Target, a DUF167 domain-containing protein: MKKYRVTVRFSADGRLEVAGDEITVSIKSQPERGRANRELVRRLAEHFGVSEQDVRILSGLASRKKIVEVAA

Starting antibody Fv, numbered sequentially along each chain: VH: EVQLVQSGAEVKKPGSSVKVSCKASGGTSSNYAASWVRQAPGQGLEWMGGINSFFDTTNYAQKFQGRVTITADESTSTAYMELSSLRSEDTAVYYCARKDIPKTDTPNTAESWGQGTLVTVSS VL: NFMLTQPHSVSESPGKTVTISCTRSSGDIGDDYVYWYQQRPGSAPTTVIYRNDDRPSGVPDRFSGSIDSSSNSASLTISGLKTEDEADYYCQSADGSTKYKVFGGGTKLTVL

Folding the sequences together gives this model.
């Protein structure tokens, strides 16, 4: 399993960039807590080819900057 | 951009095994997720299992657990699917499909499919 | 586990629009991305829609995907139908709990 420092951008541009342990990712949802976090988990799971249950937000649930764990 | 070339058609007897290869070329990423999918004559697509090279994990559909083994040889960019204890119901075209895991996603990148390998199981 | 249900066949005239549905039997269609594949006779599948509504390079913009939460379904819409669109179409989604990929049963599109 790997931990990432994730920065969320609210944009429709579809971008996702991994640089070492840092990820910058664009999501389309408004910054409403539950919707944005669900979209983030789905987007990361799709990128890494894992299930959403393999992606957990460890900290920063209400923040643009999060710690996320990906375990396959 | 990634091209997948599979091994040729095979005819097998019931109870034997088959090992199908899938060689990748033209890719830009060393990390990928790959699936094996089969299609019996006149039937739909059925997922058998897959491998994730980034996490070094393998998952199999329960129907094939114990009969299927999916492996990869990174030195030759070739993935393999071996199906044992073959029965007539295993007659199908077997496909590999691959999604690269790049550092930066492109909006128009999709997975690539191999050409398929016909495996016929008959007495 | 869930199933993805597609109509067995659809048909429409050249120049018209067709929509192929993909209904998820349990859980929320929005939980996992939906992919659409085109398979011409004797050929391998090719991806025409990924991540619900994105098109791969080389796929015409007359192909579109959508999600409808109220009917718990995904749709592939093909406008300006051409005879070359005659193929089998499959939807696919992941089952997050099992890590399996689930395919719909397939839809034969006839262009008359």
């Amino acid at each position: 399993m790997k931990k990432y420092r994730v920065t969320v951008r609210f944009s429709a541009d579809g971008r996702l960039e991994v640089a070492g342990d840092e990820i910058t990712v664009s999501i389309k949802s408004q910054p409403e807590r539950g919707r944005a976090n669900r979209e983030l988990v789905r987007r990361l799971a799709e990128h890494f080819g894992v299930s959403e249950q393999d992606v957990r937000i460890l900290s920063g649930l209400a923040s643009r900057k999060k710690i996320v764990e990906v375990a396959a | 951009e990634v091209q997948l070339v599979q091994s040729g058609a095979e005819v097998k007897k019931p109870g034997s095994s088959v090992k199908v290869s899938c060689k990748a070329s033209g890719g830009t990423s060393s990390n990928y997720a790959a699936s094996w999918v089969r299609q019996a004559p006149g039937q739909g697509l059925e997922w058998m299992g897959g491998i994730n090279s980034f996490f070094d994990t393998t998952n199999y559909a329960q129907k094939f657990q114990g009969r299927v083994t999916i492996t990869a040889d990174e030195s030759t960019s070739t993935a393999y699917m071996e199906l044992s204890s073959l029965r007539s119901e295993d007659t199908a075209v077997y496909y590999c499909a691959r999604k690269d895991i790049p550092k930066t996603d492109t909006p128009n990148t999709a997975e690539s499919w191999g050409q398929g390998t016909l495996v016929t199981v008959s007495s | 586990n869930f199933m993805l249900t597609q109509p067995h066949s659809v048909s429409e005239s050249p120049g018209k629009t067709v929509t192929i549905s993909c209904t998820r039997s349990s859980g929320d269609i929005g939980d996992d991305y939906v992919y659409w594949y085109q398979q011409r006779p004797g050929s391998a599948p090719t991806t025409v829609i990924y991540r619900n509504d994105d098109r791969p390079s080389g796929v015409p913009d007359r192909f579109s995907g959508s999600i409808d939460s109220s009917s718990n379904s995904a749709s592939l819409t093909i406008s300006g139908l051409k005879t070359e669109d005659e193929a089998d179409y499959y939807c696919q989604s992941a089952d997050g709990s099992t890590k399996y990929k689930v395919f719909g049963g397939g839809t034969k599109l006839t262009v008359l």

All structures and outcomes here reflect a computational model's assessment of the interface; none is measured.

## Trial 1

The mutations are H:I101→F + L:D32→N (H: marks the heavy chain, L: the light chain, and target residues have no prefix). In CDR-H3, H:I101 rests against H47 and F48; in CDR-L1, L:D32 lies near the similarly charged E52.

The pair is predicted to be severely damaging. No reliable binding arrangement emerges, so contacts cannot explain the loss. The starting design remains the baseline.

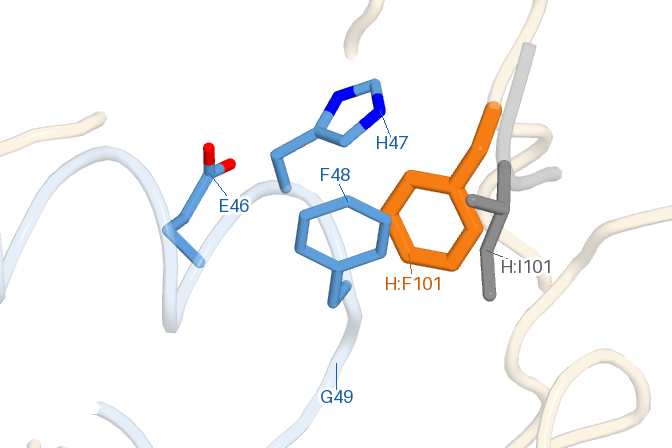
H:I101→F beside H47 and F48, with the old side chain gray, the new one orange and target residues blue. These views use one predicted model apiece and draw its polar contacts as dashes; some don't hold up in repeat predictions, and the text doesn't count them.

## Trial 2

H:F55→R + L:S97→P changes a CDR-H2 ring nestled against F48, V50, V70 and A72, and a CDR-L3 serine that grazes Q53.

The modelled interaction gets weaker. H:R55 keeps V50 and forms a salt bridge with target D54, while L:P97 makes no consistent contact. The charge pair probably cannot replace the ring's hydrophobic packing.

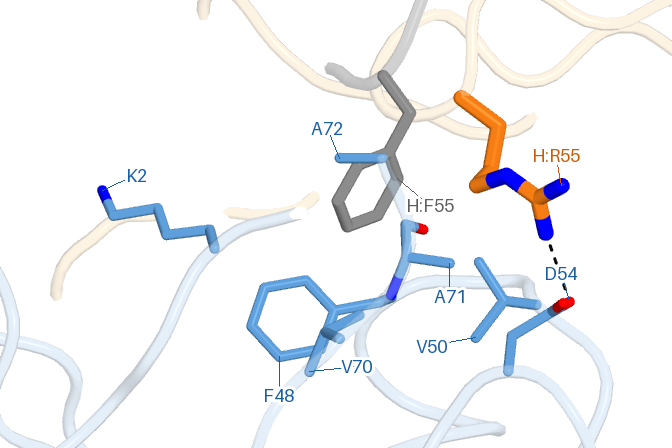
H:F55→R with target F48, V50, D54, V70 and A72.

## Trial 3

Next is H:A33→I + H:D105→E. H:A33 in CDR-H1 scarcely reaches G49. H:D105 in CDR-H3 pairs its backbone with that of L16, forms a salt bridge with R43 and hydrogen-bonds to H47, close to the acidic E46.

The combination is predicted to be advantageous and becomes the baseline. H:I33 sits against G49, and H:E105 keeps the aspartate's interactions while adding packing with L16 and H47. Either larger side chain may be filling spare room.

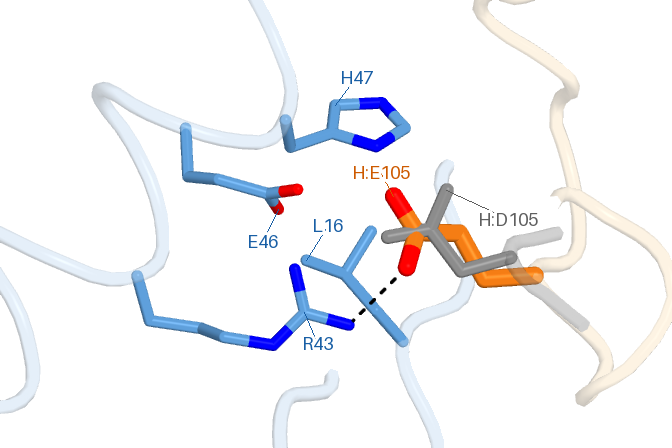
H:D105→E among L16, R43, E46 and H47.

## Trial 4

H:T104→V + L:D54→Y replaces a CDR-H3 threonine that brushes L16 and E17, and a CDR-L2 aspartate salt-bridged to K28.

The modelled interface improves, and both mutations join the baseline. H:V104 packs against E17. L:Y54 lies against G14 and K28 and hydrogen-bonds to the A12 backbone, while L:R51 gains a hydrogen bond to the G14 backbone. Fuller coverage of this loop and strand plausibly outweighs the lost salt bridge.

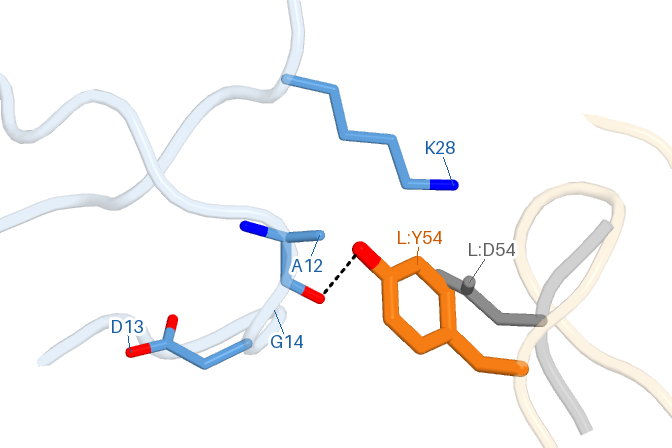
L:D54→Y beside A12, G14 and K28.

## Trial 5

In H:K103→I + L:G96→Y, the original CDR-H3 lysine shares a backbone hydrogen bond with V18, and the CDR-L3 glycine skims S51 and E52.

The result is a predicted loss. H:I103 keeps the bond and adds packing with V18, and L:Y96 leans on S51. These added contacts leave the loss unexplained.

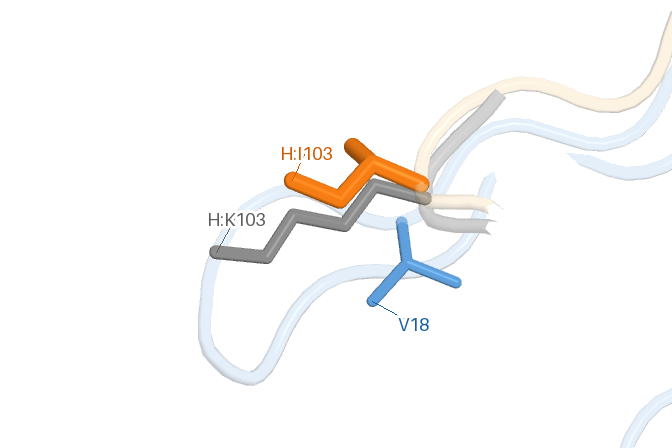
H:K103→I next to V18.

## Trial 6

L:Y33→F + L:G96→S alters a CDR-L1 tyrosine lying along helix residues R42, R43 and E46, plus the glycine near S51 and E52.

This is predicted to be deleterious, although both positions keep their contacts. The tyrosine's hydroxyl or the glycine's backbone freedom may matter; the latter would also fit trial 5.

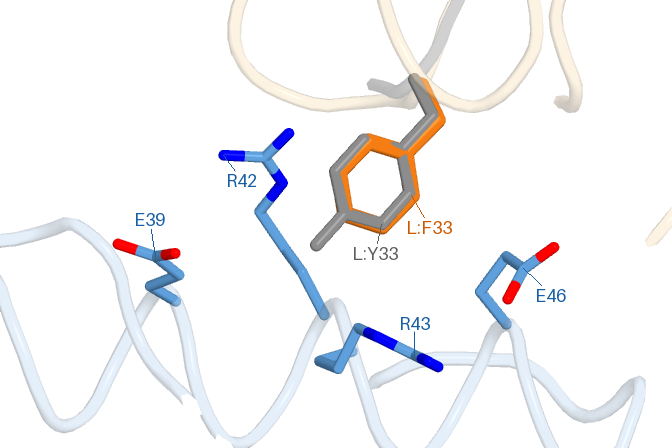
L:Y33→F with R42, R43 and E46.

## Trial 7

The mutations are H:F55→R + L:D31→Y. In the baseline, H:F55 covers F48, V50, V70, A71 and A72, and the backbone of L:D31 in CDR-L1 hydrogen-bonds to R42.

The modelled interface deteriorates sharply. H:R55 retains V50 and A72 and pairs with target D54, which loses its salt bridge to L:K99. L:Y31 only grazes R42 and E52. The design seems to swap one salt bridge for another while giving up packing and a hydrogen bond.

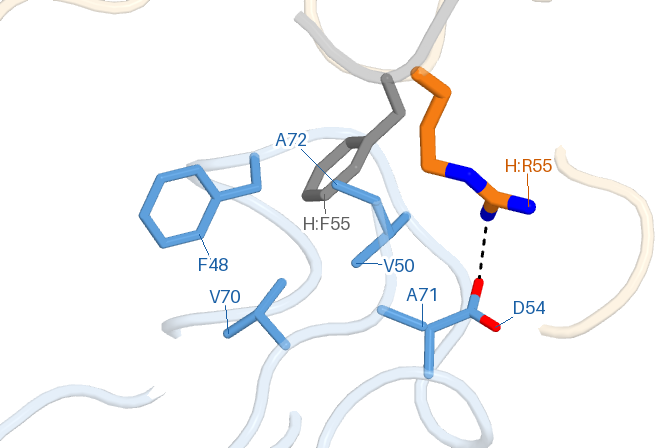
H:F55→R near target F48, V50, D54 and A72.

## Trial 8

H:E105→D + L:Y54→D restores two starting residues. H:E105 engages L16, R43 and H47, while L:Y54 meets A12, G14 and K28.

The reversal is predicted to be damaging. H:D105 keeps its polar bonds but loses packing with L16. L:D54 regains the K28 salt bridge, but the binder's hydrogen bonds to A12 and G14 disappear. Since H:I33 and H:V104 are still present, at least one of the two replaced residues appears to contribute.

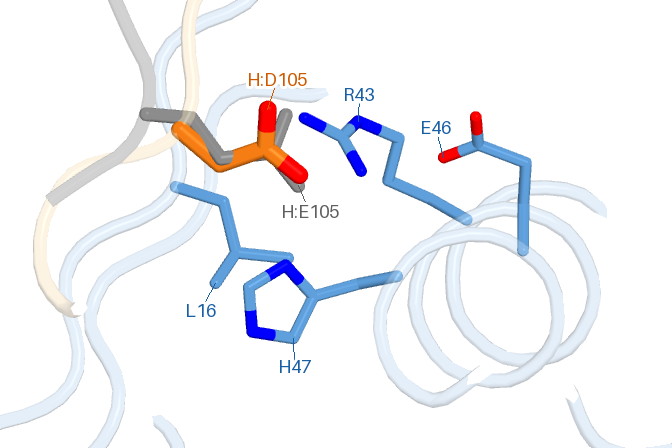
H:E105→D beside L16, R43 and H47.

## Trial 9

H:E105→Y + L:D32→Y replaces the glutamate that bonds to R43 and H47 and the aspartate near E52.

A large predicted loss follows. H:Y105 holds only L16, L:Y32 scarcely meets R42, and H:I101 loses F48. Removing the carboxylate at H:105 likely costs more than any relief of charge repulsion returns.

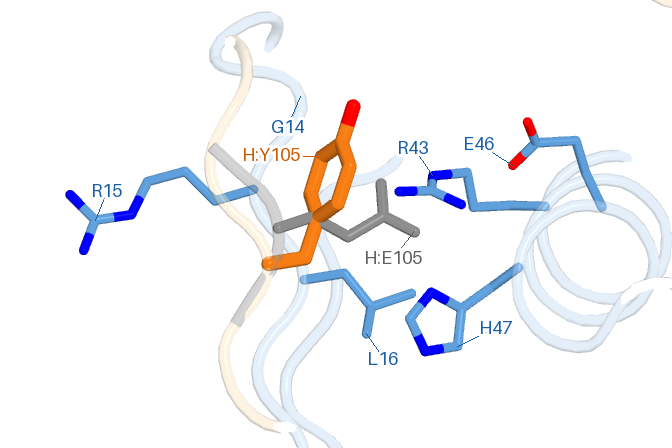
H:E105→Y with L16, R43, E46 and H47.

## Trial 10

H:F55→Y + L:Y33→L changes the ring on the F48/V50/V70 patch and the ring along R42, R43 and E46.

The modelled interaction gets much weaker. H:Y55 loses V70 and A71, L:L33 touches only E46, and the salt bridge from L:R51 to E46 breaks. A hydroxyl may suit the nonpolar patch poorly, and leucine lacks a broad face to lay along the helix.

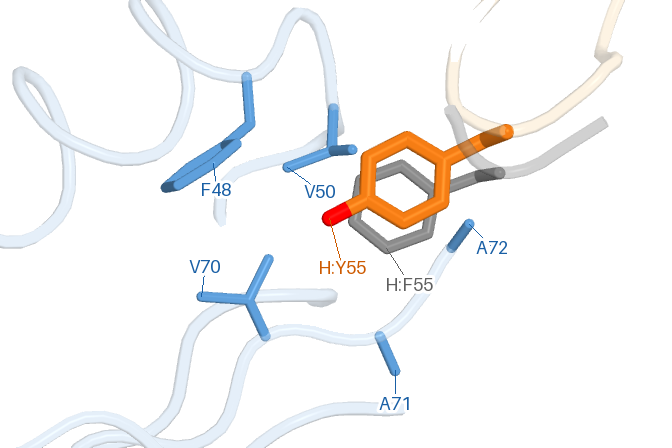
H:F55→Y among F48, V50, V70, A71 and A72.

## Trial 11

H:E105→V + L:D53→W removes the glutamate's link to R43 and H47 together with a CDR-L2 aspartate salt-bridged to K28.

The pair is predicted to be deleterious. H:V105 keeps only its L16 contacts. L:W53 packs against K28, while L:Y54 no longer does. Nonpolar contact seems a poor substitute for these charge pairs.

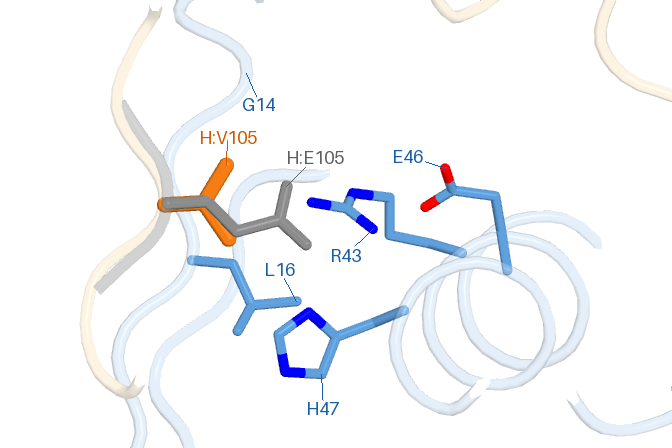
H:E105→V near L16, R43 and H47.

## Trial 12

H:F55→R + L:Y33→F revisits the residues covering the hydrophobic patch around V50 and the helix face around R43.

The predicted loss is large. L:F33 preserves the helix contacts, but H:R55 gives up F48, V70 and A71 and again pairs with target D54 in place of L:K99. Reduced packing is a likely cause, though the missing hydroxyl may contribute.

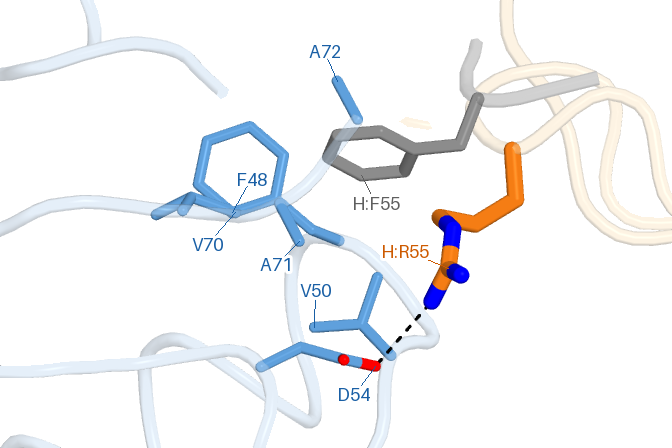
H:F55→R beside target F48, V50, D54 and V70.

## Trial 13

H:F55→M + L:Y33→F places a flexible nonpolar side chain where H:F55 meets F48, V50 and V70 through A72, and again alters the tyrosine on the helix.

The modelled interface deteriorates markedly. H:M55 reaches only V50 and A72, while L:F33 keeps its packing. Hydrophobicity alone may not replace the shape of H:F55, although the second mutation prevents a clean attribution.

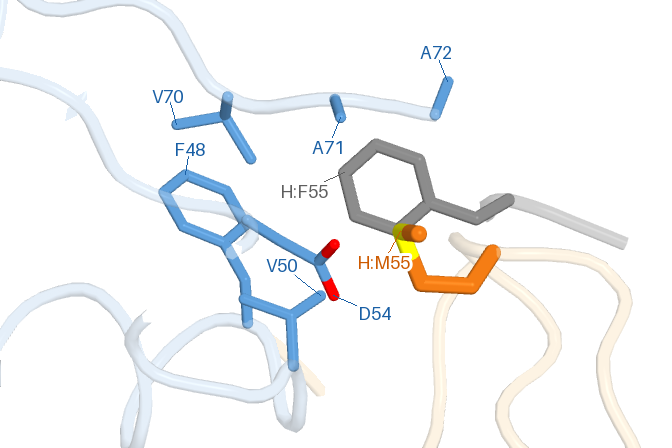
H:F55→M with F48, V50, V70 and A72.

## Trial 14

H:F54→S + L:Y54→H replaces a CDR-H2 ring touching F48 and the tyrosine contacting A12, G14 and K28.

The combination is predicted to be strongly deleterious. H:S54 has no lasting contact, L:H54 merely brushes G14 and K28, and the hydrogen bonds to A12 and G14 vanish. Both smaller side chains probably fall short of their partners.

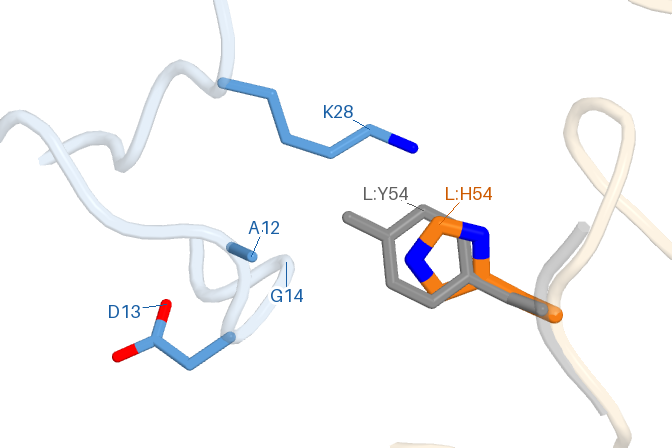
L:Y54→H near A12, G14 and K28.

## Trial 15

H:F55→Y + L:Y54→W enlarges the aromatic residue on the F48/V50/V70 patch and the one bonded to the A12 backbone.

The modelled interaction becomes far weaker. H:Y55 retains only V50 and A72. L:W54 rests against A12, G14 and K28, but the hydrogen bonds to that loop are lost. Precise shape and hydroxyl placement appear to matter more than aromatic bulk.

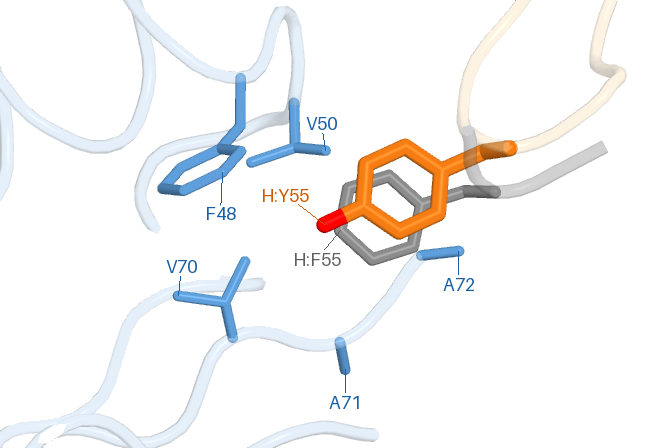
H:F55→Y beside F48, V50, V70 and A72.

## Final design

The best design comes from trial 4 and carries H:A33→I + H:T104→V + H:D105→E + L:D54→Y. It shows a large predicted gain over the start, with moderate confidence in the modelled interface.

Final sequence: VH: EVQLVQSGAEVKKPGSSVKVSCKASGGTSSNYIASWVRQAPGQGLEWMGGINSFFDTTNYAQKFQGRVTITADESTSTAYMELSSLRSEDTAVYYCARKDIPKVETPNTAESWGQGTLVTVSS VL: NFMLTQPHSVSESPGKTVTISCTRSSGDIGDDYVYWYQQRPGSAPTTVIYRNDYRPSGVPDRFSGSIDSSSNSASLTISGLKTEDEADYYCQSADGSTKYKVFGGGTKLTVL

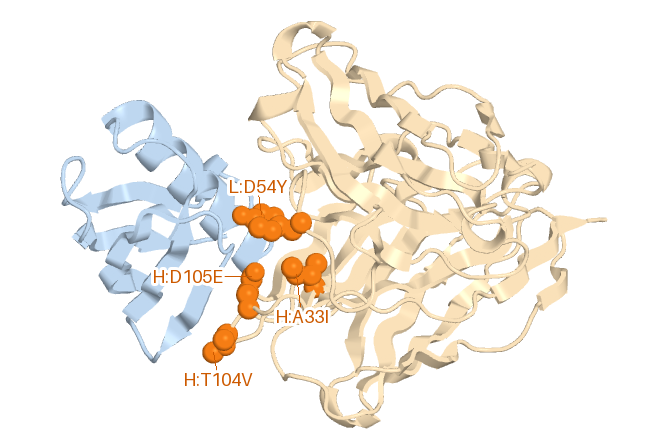
The final complex, with the target pale blue, the binder pale orange and side chains that differ from the start as orange spheres.

## What this target wants

On the hydrophobic patch of F48, V50 and V70 through A72, the predictions favor phenylalanine at H:55, supported by H:F54 and H:I101 against F48. Along the helix they favor glutamate at H:105, reaching R43 and H47 while packing with L16, and tyrosine at L:33, with H:K99 and L:R51 pairing with E46.

Near A12, G14 and K28, the preferred arrangement is a hydrogen-bonding tyrosine at L:54 beside an acidic L:D53. The branched nonpolar H:I33 and H:V104 add packing with G49 and E17, though neither is tested alone.

The predictions argue against replacing H:F55, even with tyrosine or methionine, removing the carboxylate at H:105, or putting other rings at L:54. Both designs that replace L:G96 also show predicted losses. Because every trial pairs two mutations, these single-position preferences remain inferences.